Biochemist: The target is a Sphingomonadales transcriptional repressor: MVRAMTSWRSKPARRRNPQEIEALVLEAIAAADGPISAYDIADVTSRAGSPLVPNQVYRTLGRLIEQGRVQRIESLNAYLLRDNDADACMICNDCHRVRLFDVPELRAIMSRAAGAAGFSLEQHVIEIHGHCATCSADLHNSEPISRSKSTEDHHARQSG

The starting minibinder is: GEGRPRYSAEDAEHLTQDVYAIIRLVRRLAASGNLSRKAFRQSYSMQERLYNFIKRQKESFEDYPESFEELYRTAKSALAEIVRIYRESLRQ

The predicted pose of the binder on its target:
Amino acid sequence: MVRAMTSWRSKPARRRNPQEIEALVLEAIAAADGPISAYDIADVTSRAGSPLVPNQVYRTLGRLIEQGRVQRIESLNAYLLRDNDADACMICNDCHRVRLFDVPELRAIMSRAAGAAGFSLEQHVIEIHGHCATCSADLHNSEPISRSKSTEDHHARQSG
Amino acid sequence: GEGRPRYSAEDAEHLTQDVYAIIRLVRRLAASGNLSRKAFRQSYSMQERLYNFIKRQKESFEDYPESFEELYRTAKSALAEIVRIYRESLRQ
Repeated sequence: MVRAMTSWRSKPARRRNPQEIEALVLEAIAAADGPISAYDIADVTSRAGSPLVPNQVYRTLGRLIEQGRVQRIESLNAYLLRDNDADACMICNDCHRVRLFDVPELRAIMSRAAGAAGFSLEQHVIEIHGHCATCSADLHNSEPISRSKSTEDHHARQSG
Repeated sequence: GEGRPRYSAEDAEHLTQDVYAIIRLVRRLAASGNLSRKAFRQSYSMQERLYNFIKRQKESFEDYPESFEELYRTAKSALAEIVRIYRESLRQ
């Protein structure tokens, strides 16, 4: 008979240490489909029964970024797990999906430019905006970027 | 202790910065000619989720900083501002 010791009461009302809070935040980021905001992290953890207030989330994200485990997508004010091999992220202007990718040539160019300016390049943040293939393929959801004209709002079906 | 966590002035400040970050995103997209209908819907959805999060927190508090009323009003105004920016972008 060992009672079900892992039942509900195995979590008494003790204070959670910083590592436990970090794990909750990391789990929320890892489970997200794409970049996730601090407020969505707080919402997800609360719905899962492990509530965090915004201050706990923001401080924890700060530590995780400092540790190199999480990266912030500045233009979306959202977070991803860090990929230390990635030099850049491509952000879709329409759906906000993010692709991380390695661009060694860009790193080399930026290091040379920094050196010429008297800087040692320690890190870089490159966010590139565009349209993913899925959003580009949506003919009825793609509108021309042009000045409005009352007689001309539907052209839409061109490739590229 | 006290049962429920309480929001601080720092929490309100962080959430306020998030409200403005989304507005800045929308403005950048509009200025670069990239504020499509889909981009607008995604950005509006981001702001709407933040507004609803703030609203739920306000409804759940027994006590909260004075700045939360301003945050709530700012978040509500931001929804309208995003619509205004999008409508203006269609006229250009």

Structural biologist: All structures and binding effects here are computed predictions, not laboratory measurements.

Biochemist: Binder Tyr7 touches target Val53 and Pro54, Asn34 meets target Asn93 and His131, and Gln42 touches target Cys95. Could Tyr7Met, Asn34His and Gln42Leu cost some grip?

Structural biologist: Yes, the predicted grip loosens greatly. No reliable placement emerges, so contacts cannot explain why.

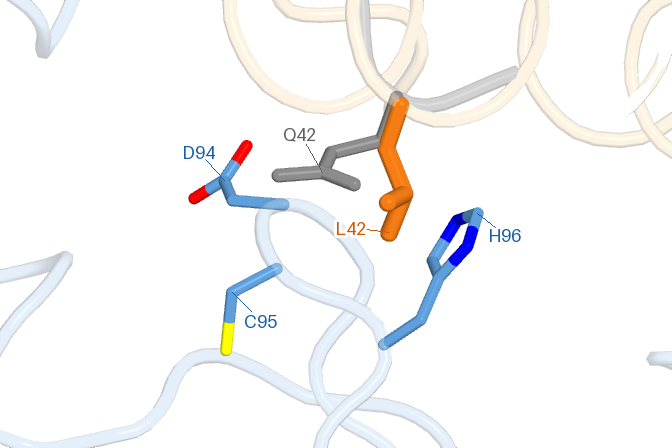
Gln42Leu is overlaid on the earlier pose, old side chain gray, new orange, and target Asp94, Cys95 and His96 blue. Dashes in these pictures mark polar contacts in a single prediction; the text follows the consensus of the predictions, so the two can differ.

Biochemist: Binder Gln42 rests against target Cys95, while Ser43 grazes target His96. Is Gln42Arg with Ser43Asn an upgrade?

Structural biologist: Yes, a large predicted upgrade, making this the current lead. Arg42 hydrogen-bonds to target Cys95's backbone and reaches His96, which Asn43 only grazes. Arginine's reach may help, though neither change is isolated.

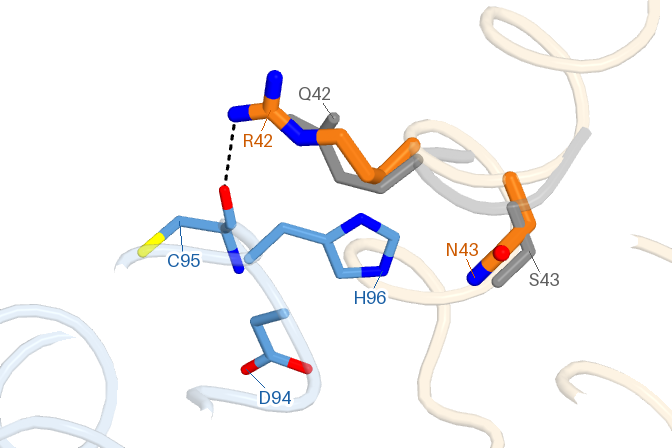
Gln42Arg and Ser43Asn appear beside target Cys95 and His96.

Biochemist: Binder His14 contacts target Asn55 and Tyr58, Leu25 brushes target Leu76, and Phe53 touches target Tyr39. Do His14Leu, Leu25Tyr and Phe53Tyr improve binding, or are they a liability?

Structural biologist: They're a major predicted liability. Tyr25 gains contacts, but the binder shifts. Leu14 cannot keep histidine's hydrogen bond to target Asn55, which may contribute.

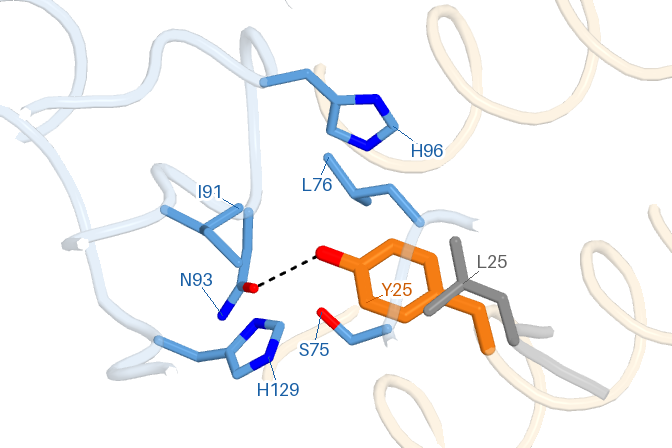
Leu25Tyr appears beside target Leu76, Asn93 and His129.

Biochemist: Binder Ala39 skims target Asn93 and Asp94. True or false: His14Leu and Leu25Tyr with Ala39Gly weaken binding.

Structural biologist: True, predicted binding is much weaker. Gly39's backbone hydrogen-bonds to target Asp94, but the binder moves and Leu14 loses steady contact. Removing His14 is again a suspect.

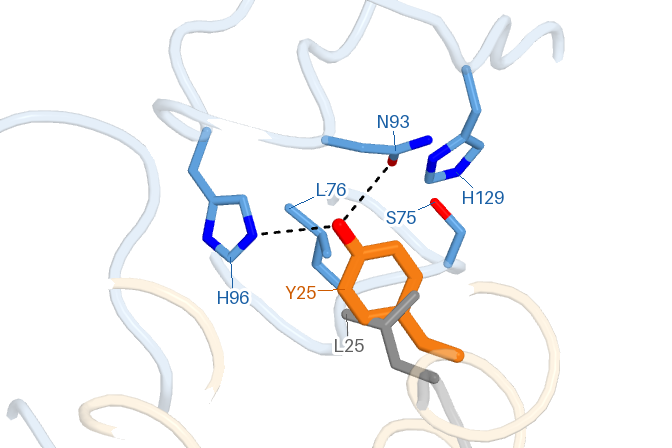
Leu25Tyr is shown with target Asn93 and His96.

Biochemist: Binder Tyr7 covers target Val53 and Pro54, Leu29 touches target Asn93, and Arg37 has no steady partner. Will the target be bound less tightly after Tyr7Asp, Leu29Glu and Arg37Leu?

Structural biologist: Yes, less tightly in the prediction. Glu29 hydrogen-bonds to target His96, but the pose changes and Asp7 disengages. A charge probably suits that nonpolar patch poorly.

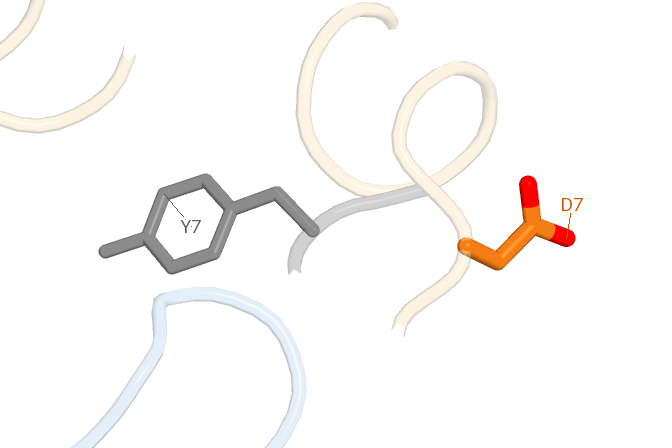
Tyr7Asp is shown with the old binder overlaid on the new pose.

Biochemist: Binder loop residue Ser36 hydrogen-bonds to target Asp94, which Ala39 skims. With Ser36Thr and Ala39Gly, is binding tightened or loosened?

Structural biologist: Greatly loosened, by the look of the model. Thr36 keeps the bond, yet the binder shifts and loses contacts with target Val53. Local contacts don't explain it; glycine might destabilize the second helix.

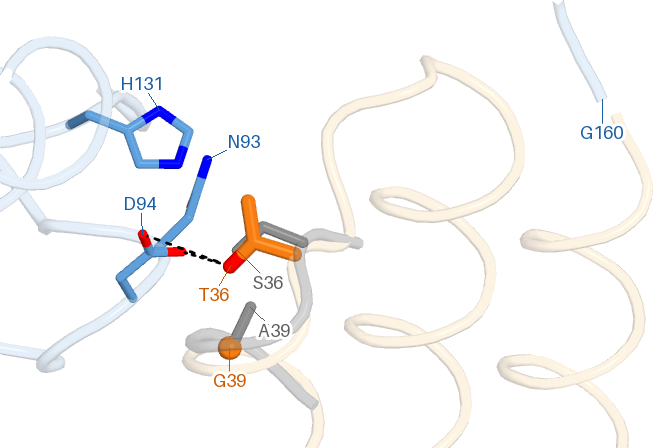
Ser36Thr and Ala39Gly appear beside target Asn93 and Asp94.

Biochemist: Binder His14 hydrogen-bonds to target Asn55, and Leu25 brushes target Ser75. Could His14Tyr and Leu25Ser cost some grip?

Structural biologist: Yes, the modelled grip loosens. Ser25 bonds to target Ser75's backbone, while Tyr14 touches target Asn55 without hydrogen-bonding. A ring alone may not replace histidine.

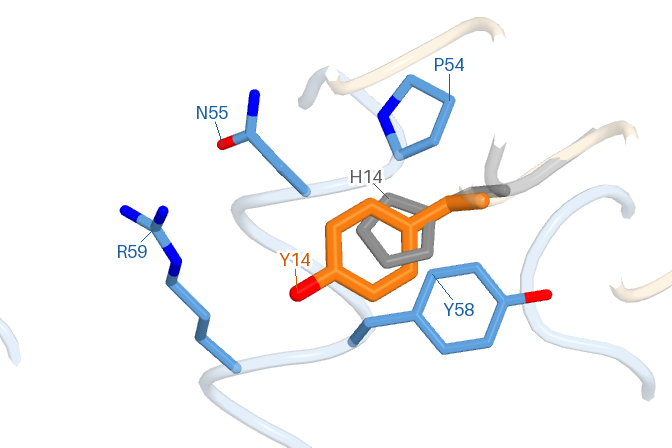
His14Tyr appears beside target Asn55 and Tyr58.

Biochemist: Binder Asn34 grazes target Asn93, Leu50 leans on target Tyr39, and Tyr86 lacks steady contact. Are Asn34Val, Leu50Asn and Tyr86Phe an upgrade?

Structural biologist: No, a steep predicted downgrade, with no dependable pose. Polar Asn50 might suit target Tyr39's ring poorly, but that is conjecture.

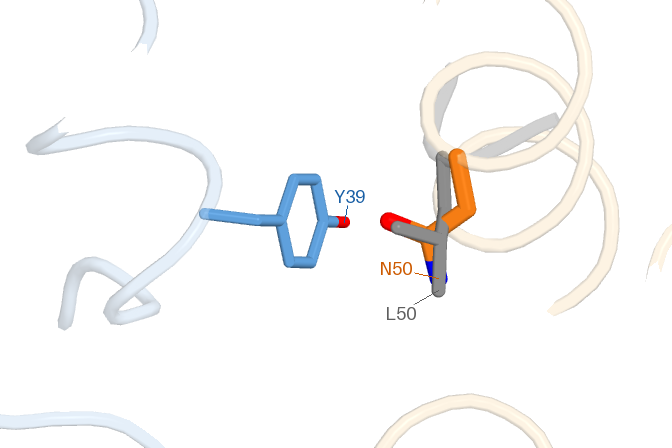
Leu50Asn is overlaid on the earlier pose beside target Tyr39.

Biochemist: Binder Ala21 touches target Asn77, Leu25 skims target Leu76, and Phe53 meets target Tyr39, Ala42 and Asp43. Do Ala21His, Leu25Tyr and Phe53Tyr improve binding, or are they a liability?

Structural biologist: They improve predicted binding and join the current lead. His21 hydrogen-bonds to target Glu74's backbone and lies along Ser75 through Asn77. Tyr25 nestles against target Ser75, Leu76, His96 and His129; Tyr53 retains target Tyr39 and Asp43. Larger rings plausibly fill space along the first helix. Both tyrosines also appeared in a losing mutant with Leu14 and Ala21, so context seems important.

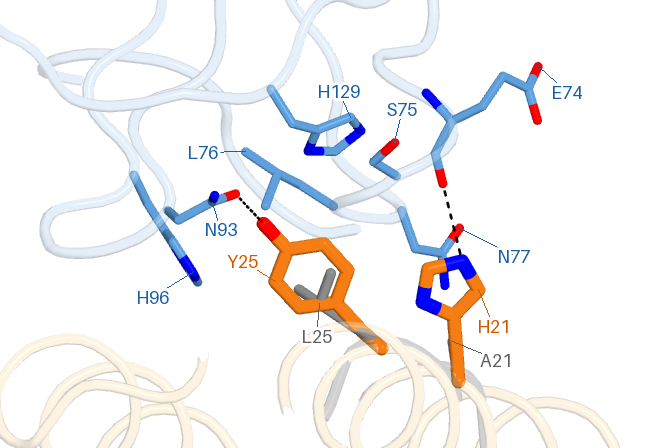
Leu25Tyr and Ala21His appear with target Glu74, Leu76 and His129.

Biochemist: Binder Asp18 hydrogen-bonds to target Tyr58 and Asn77, while Asn34 brushes target Asn93 and His131. With Asp18Glu and Asn34Leu, is binding tightened or loosened?

Structural biologist: Loosened, the prediction suggests. Glu18 keeps those bonds and Leu34 remains peripheral, but the binder shifts, perhaps to accommodate glutamate's extra length.

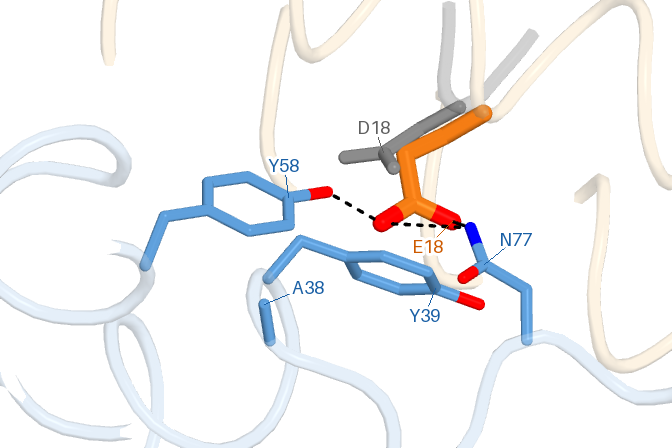
Asp18Glu appears beside target Tyr39, Tyr58 and Asn77.

Biochemist: Binder Leu15 touches target Pro54, and Leu50 touches target Tyr39. True or false: Leu15His with Leu50Ile binds less well than the current lead.

Structural biologist: True, far less well in the model. Ile50 retains its partner and His15 hydrogen-bonds to target Tyr39 and Asn55, but binder Tyr7 leaves its patch. The new bonds may pull the binder out of position.

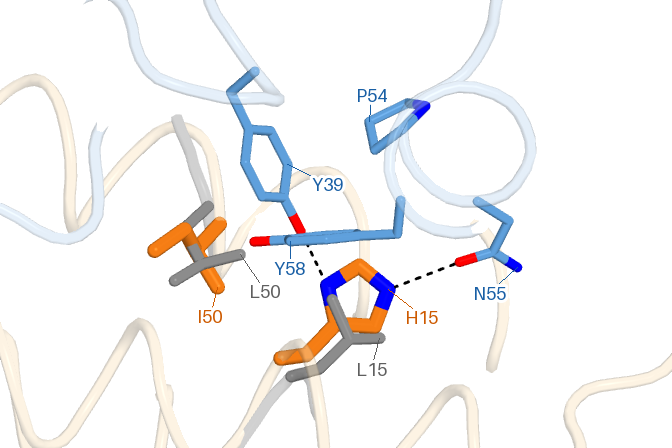
Leu15His and Leu50Ile appear near target Tyr39 and Asn55, with the old binder overlaid on the new pose.

Biochemist: Binder Glu10 hydrogen-bonds to target Asn55, Tyr25 contacts target Leu76 and His96, and Asn43 grazes that histidine. Will binding be less tight after Glu10Ser, Tyr25Trp and Asn43His?

Structural biologist: Yes, much less tight, as computed. Ser10 keeps the bond and His43 touches target His96, but Trp25 loses target Leu76 and His96. Tryptophan may be too bulky here.

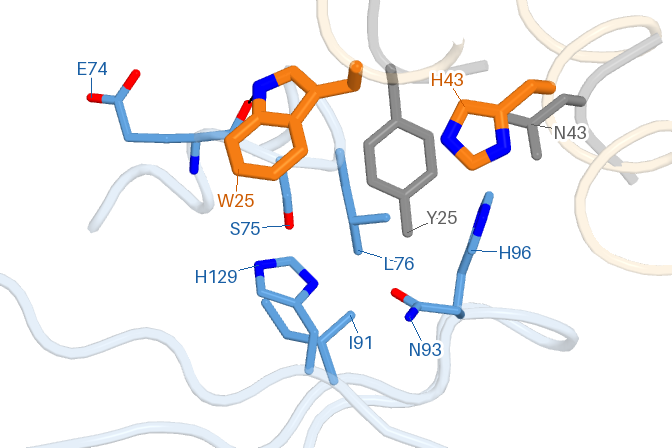
Tyr25Trp and Asn43His appear with target Ser75, His96 and His129.

Biochemist: Binder Tyr7 lies against target Val53 and Pro54; Glu70, on the binder's third helix, has no steady target contact. Could Tyr7Phe and Glu70Arg cost some grip?

Structural biologist: No, the predicted grip tightens, and this becomes the current lead. Phe7 keeps the same partners and Arg70 gains none, so contacts don't explain it. Dropping the hydroxyl might suit the nonpolar patch.

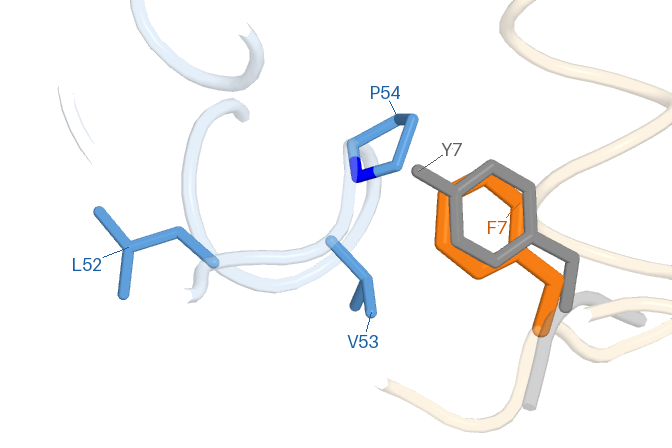
Tyr7Phe appears beside target Val53 and Pro54.

Biochemist: Binder Asp18 bonds to target Tyr58 and Asn77, Tyr25 reaches target His129, and Arg56 forms a salt bridge with target Asp43. Are Asp18Ser, Tyr25Leu and Arg56Leu an upgrade?

Structural biologist: No, a large predicted downgrade. Ser18 misses target Asn77, Leu25 makes only glancing contact, and the salt bridge disappears. Any of these losses could contribute.

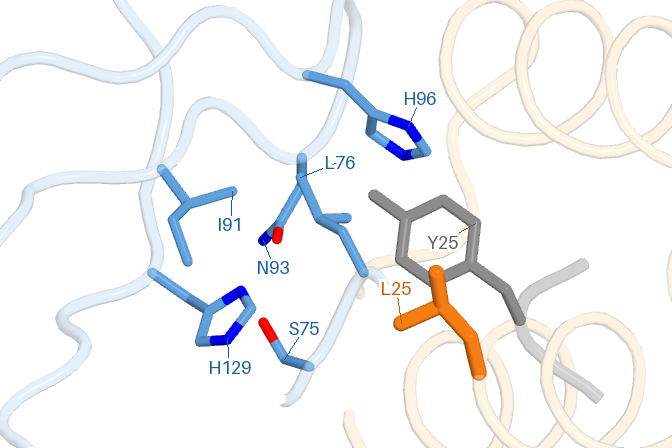
Tyr25Leu appears beside target Leu76, His96 and His129.

Biochemist: Binder Arg6 grazes target Val53, Phe7 covers it, and His21 spans target Glu74 through Asn77. Do Arg6Lys, Phe7Tyr and His21Ala improve binding, or are they a liability?

Structural biologist: They're a severe predicted liability. Lys6 and Tyr7 keep the same partners, but Ala21 reaches only target Asn77. Losing histidine's bond and packing probably contributes.

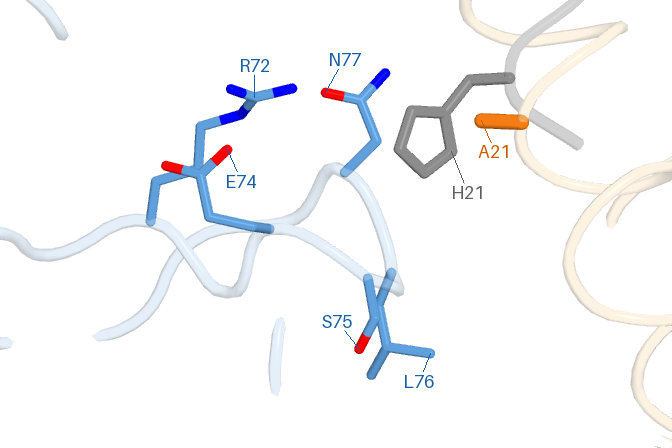
His21Ala appears beside target Glu74, Ser75 and Asn77.

Biochemist: Which mutant is best overall?

Structural biologist: The one carrying Tyr7Phe, Ala21His, Leu25Tyr, Gln42Arg, Ser43Asn, Phe53Tyr and Glu70Arg, predicted to bind far better than the start: GEGRPRFSAEDAEHLTQDVYHIIRYVRRLAASGNLSRKAFRRNYSMQERLYNYIKRQKESFEDYPESFERLYRTAKSALAEIVRIYRESLRQ

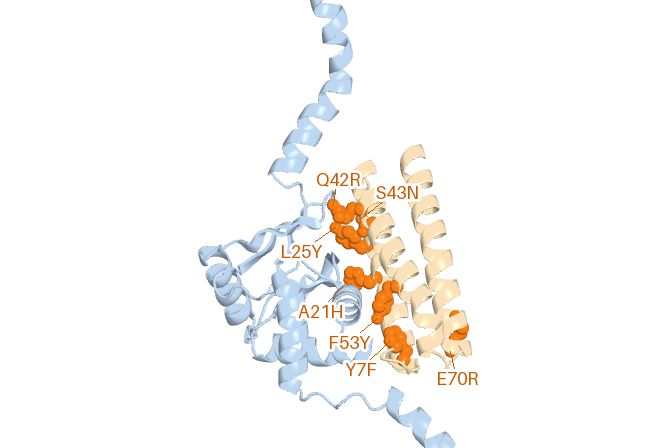
The final complex shows the target pale blue, the binder pale orange and changed side chains as orange spheres.

Biochemist: What does this target want from a binder?

Structural biologist: The predictions favor a nonpolar ring at binder position 7 against target Val53 and Pro54. Along the first helix, they favor hydrogen bonds from His14 to target Asn55 and from short, acidic Asp18 to target Tyr58 and Asn77, with the His21 and Tyr25 rings around target Leu76. On the second, they favor long Arg42 reaching target Cys95, Leu50 and Tyr53 against target Tyr39, and positive Arg49 and Arg56 facing target Asp40 and Asp43.

They disfavor binder aspartate at 7, leucine at 14, histidine at 15, tryptophan at 25 and glycine at 39. Because the changes come in groups, each preference remains an inference.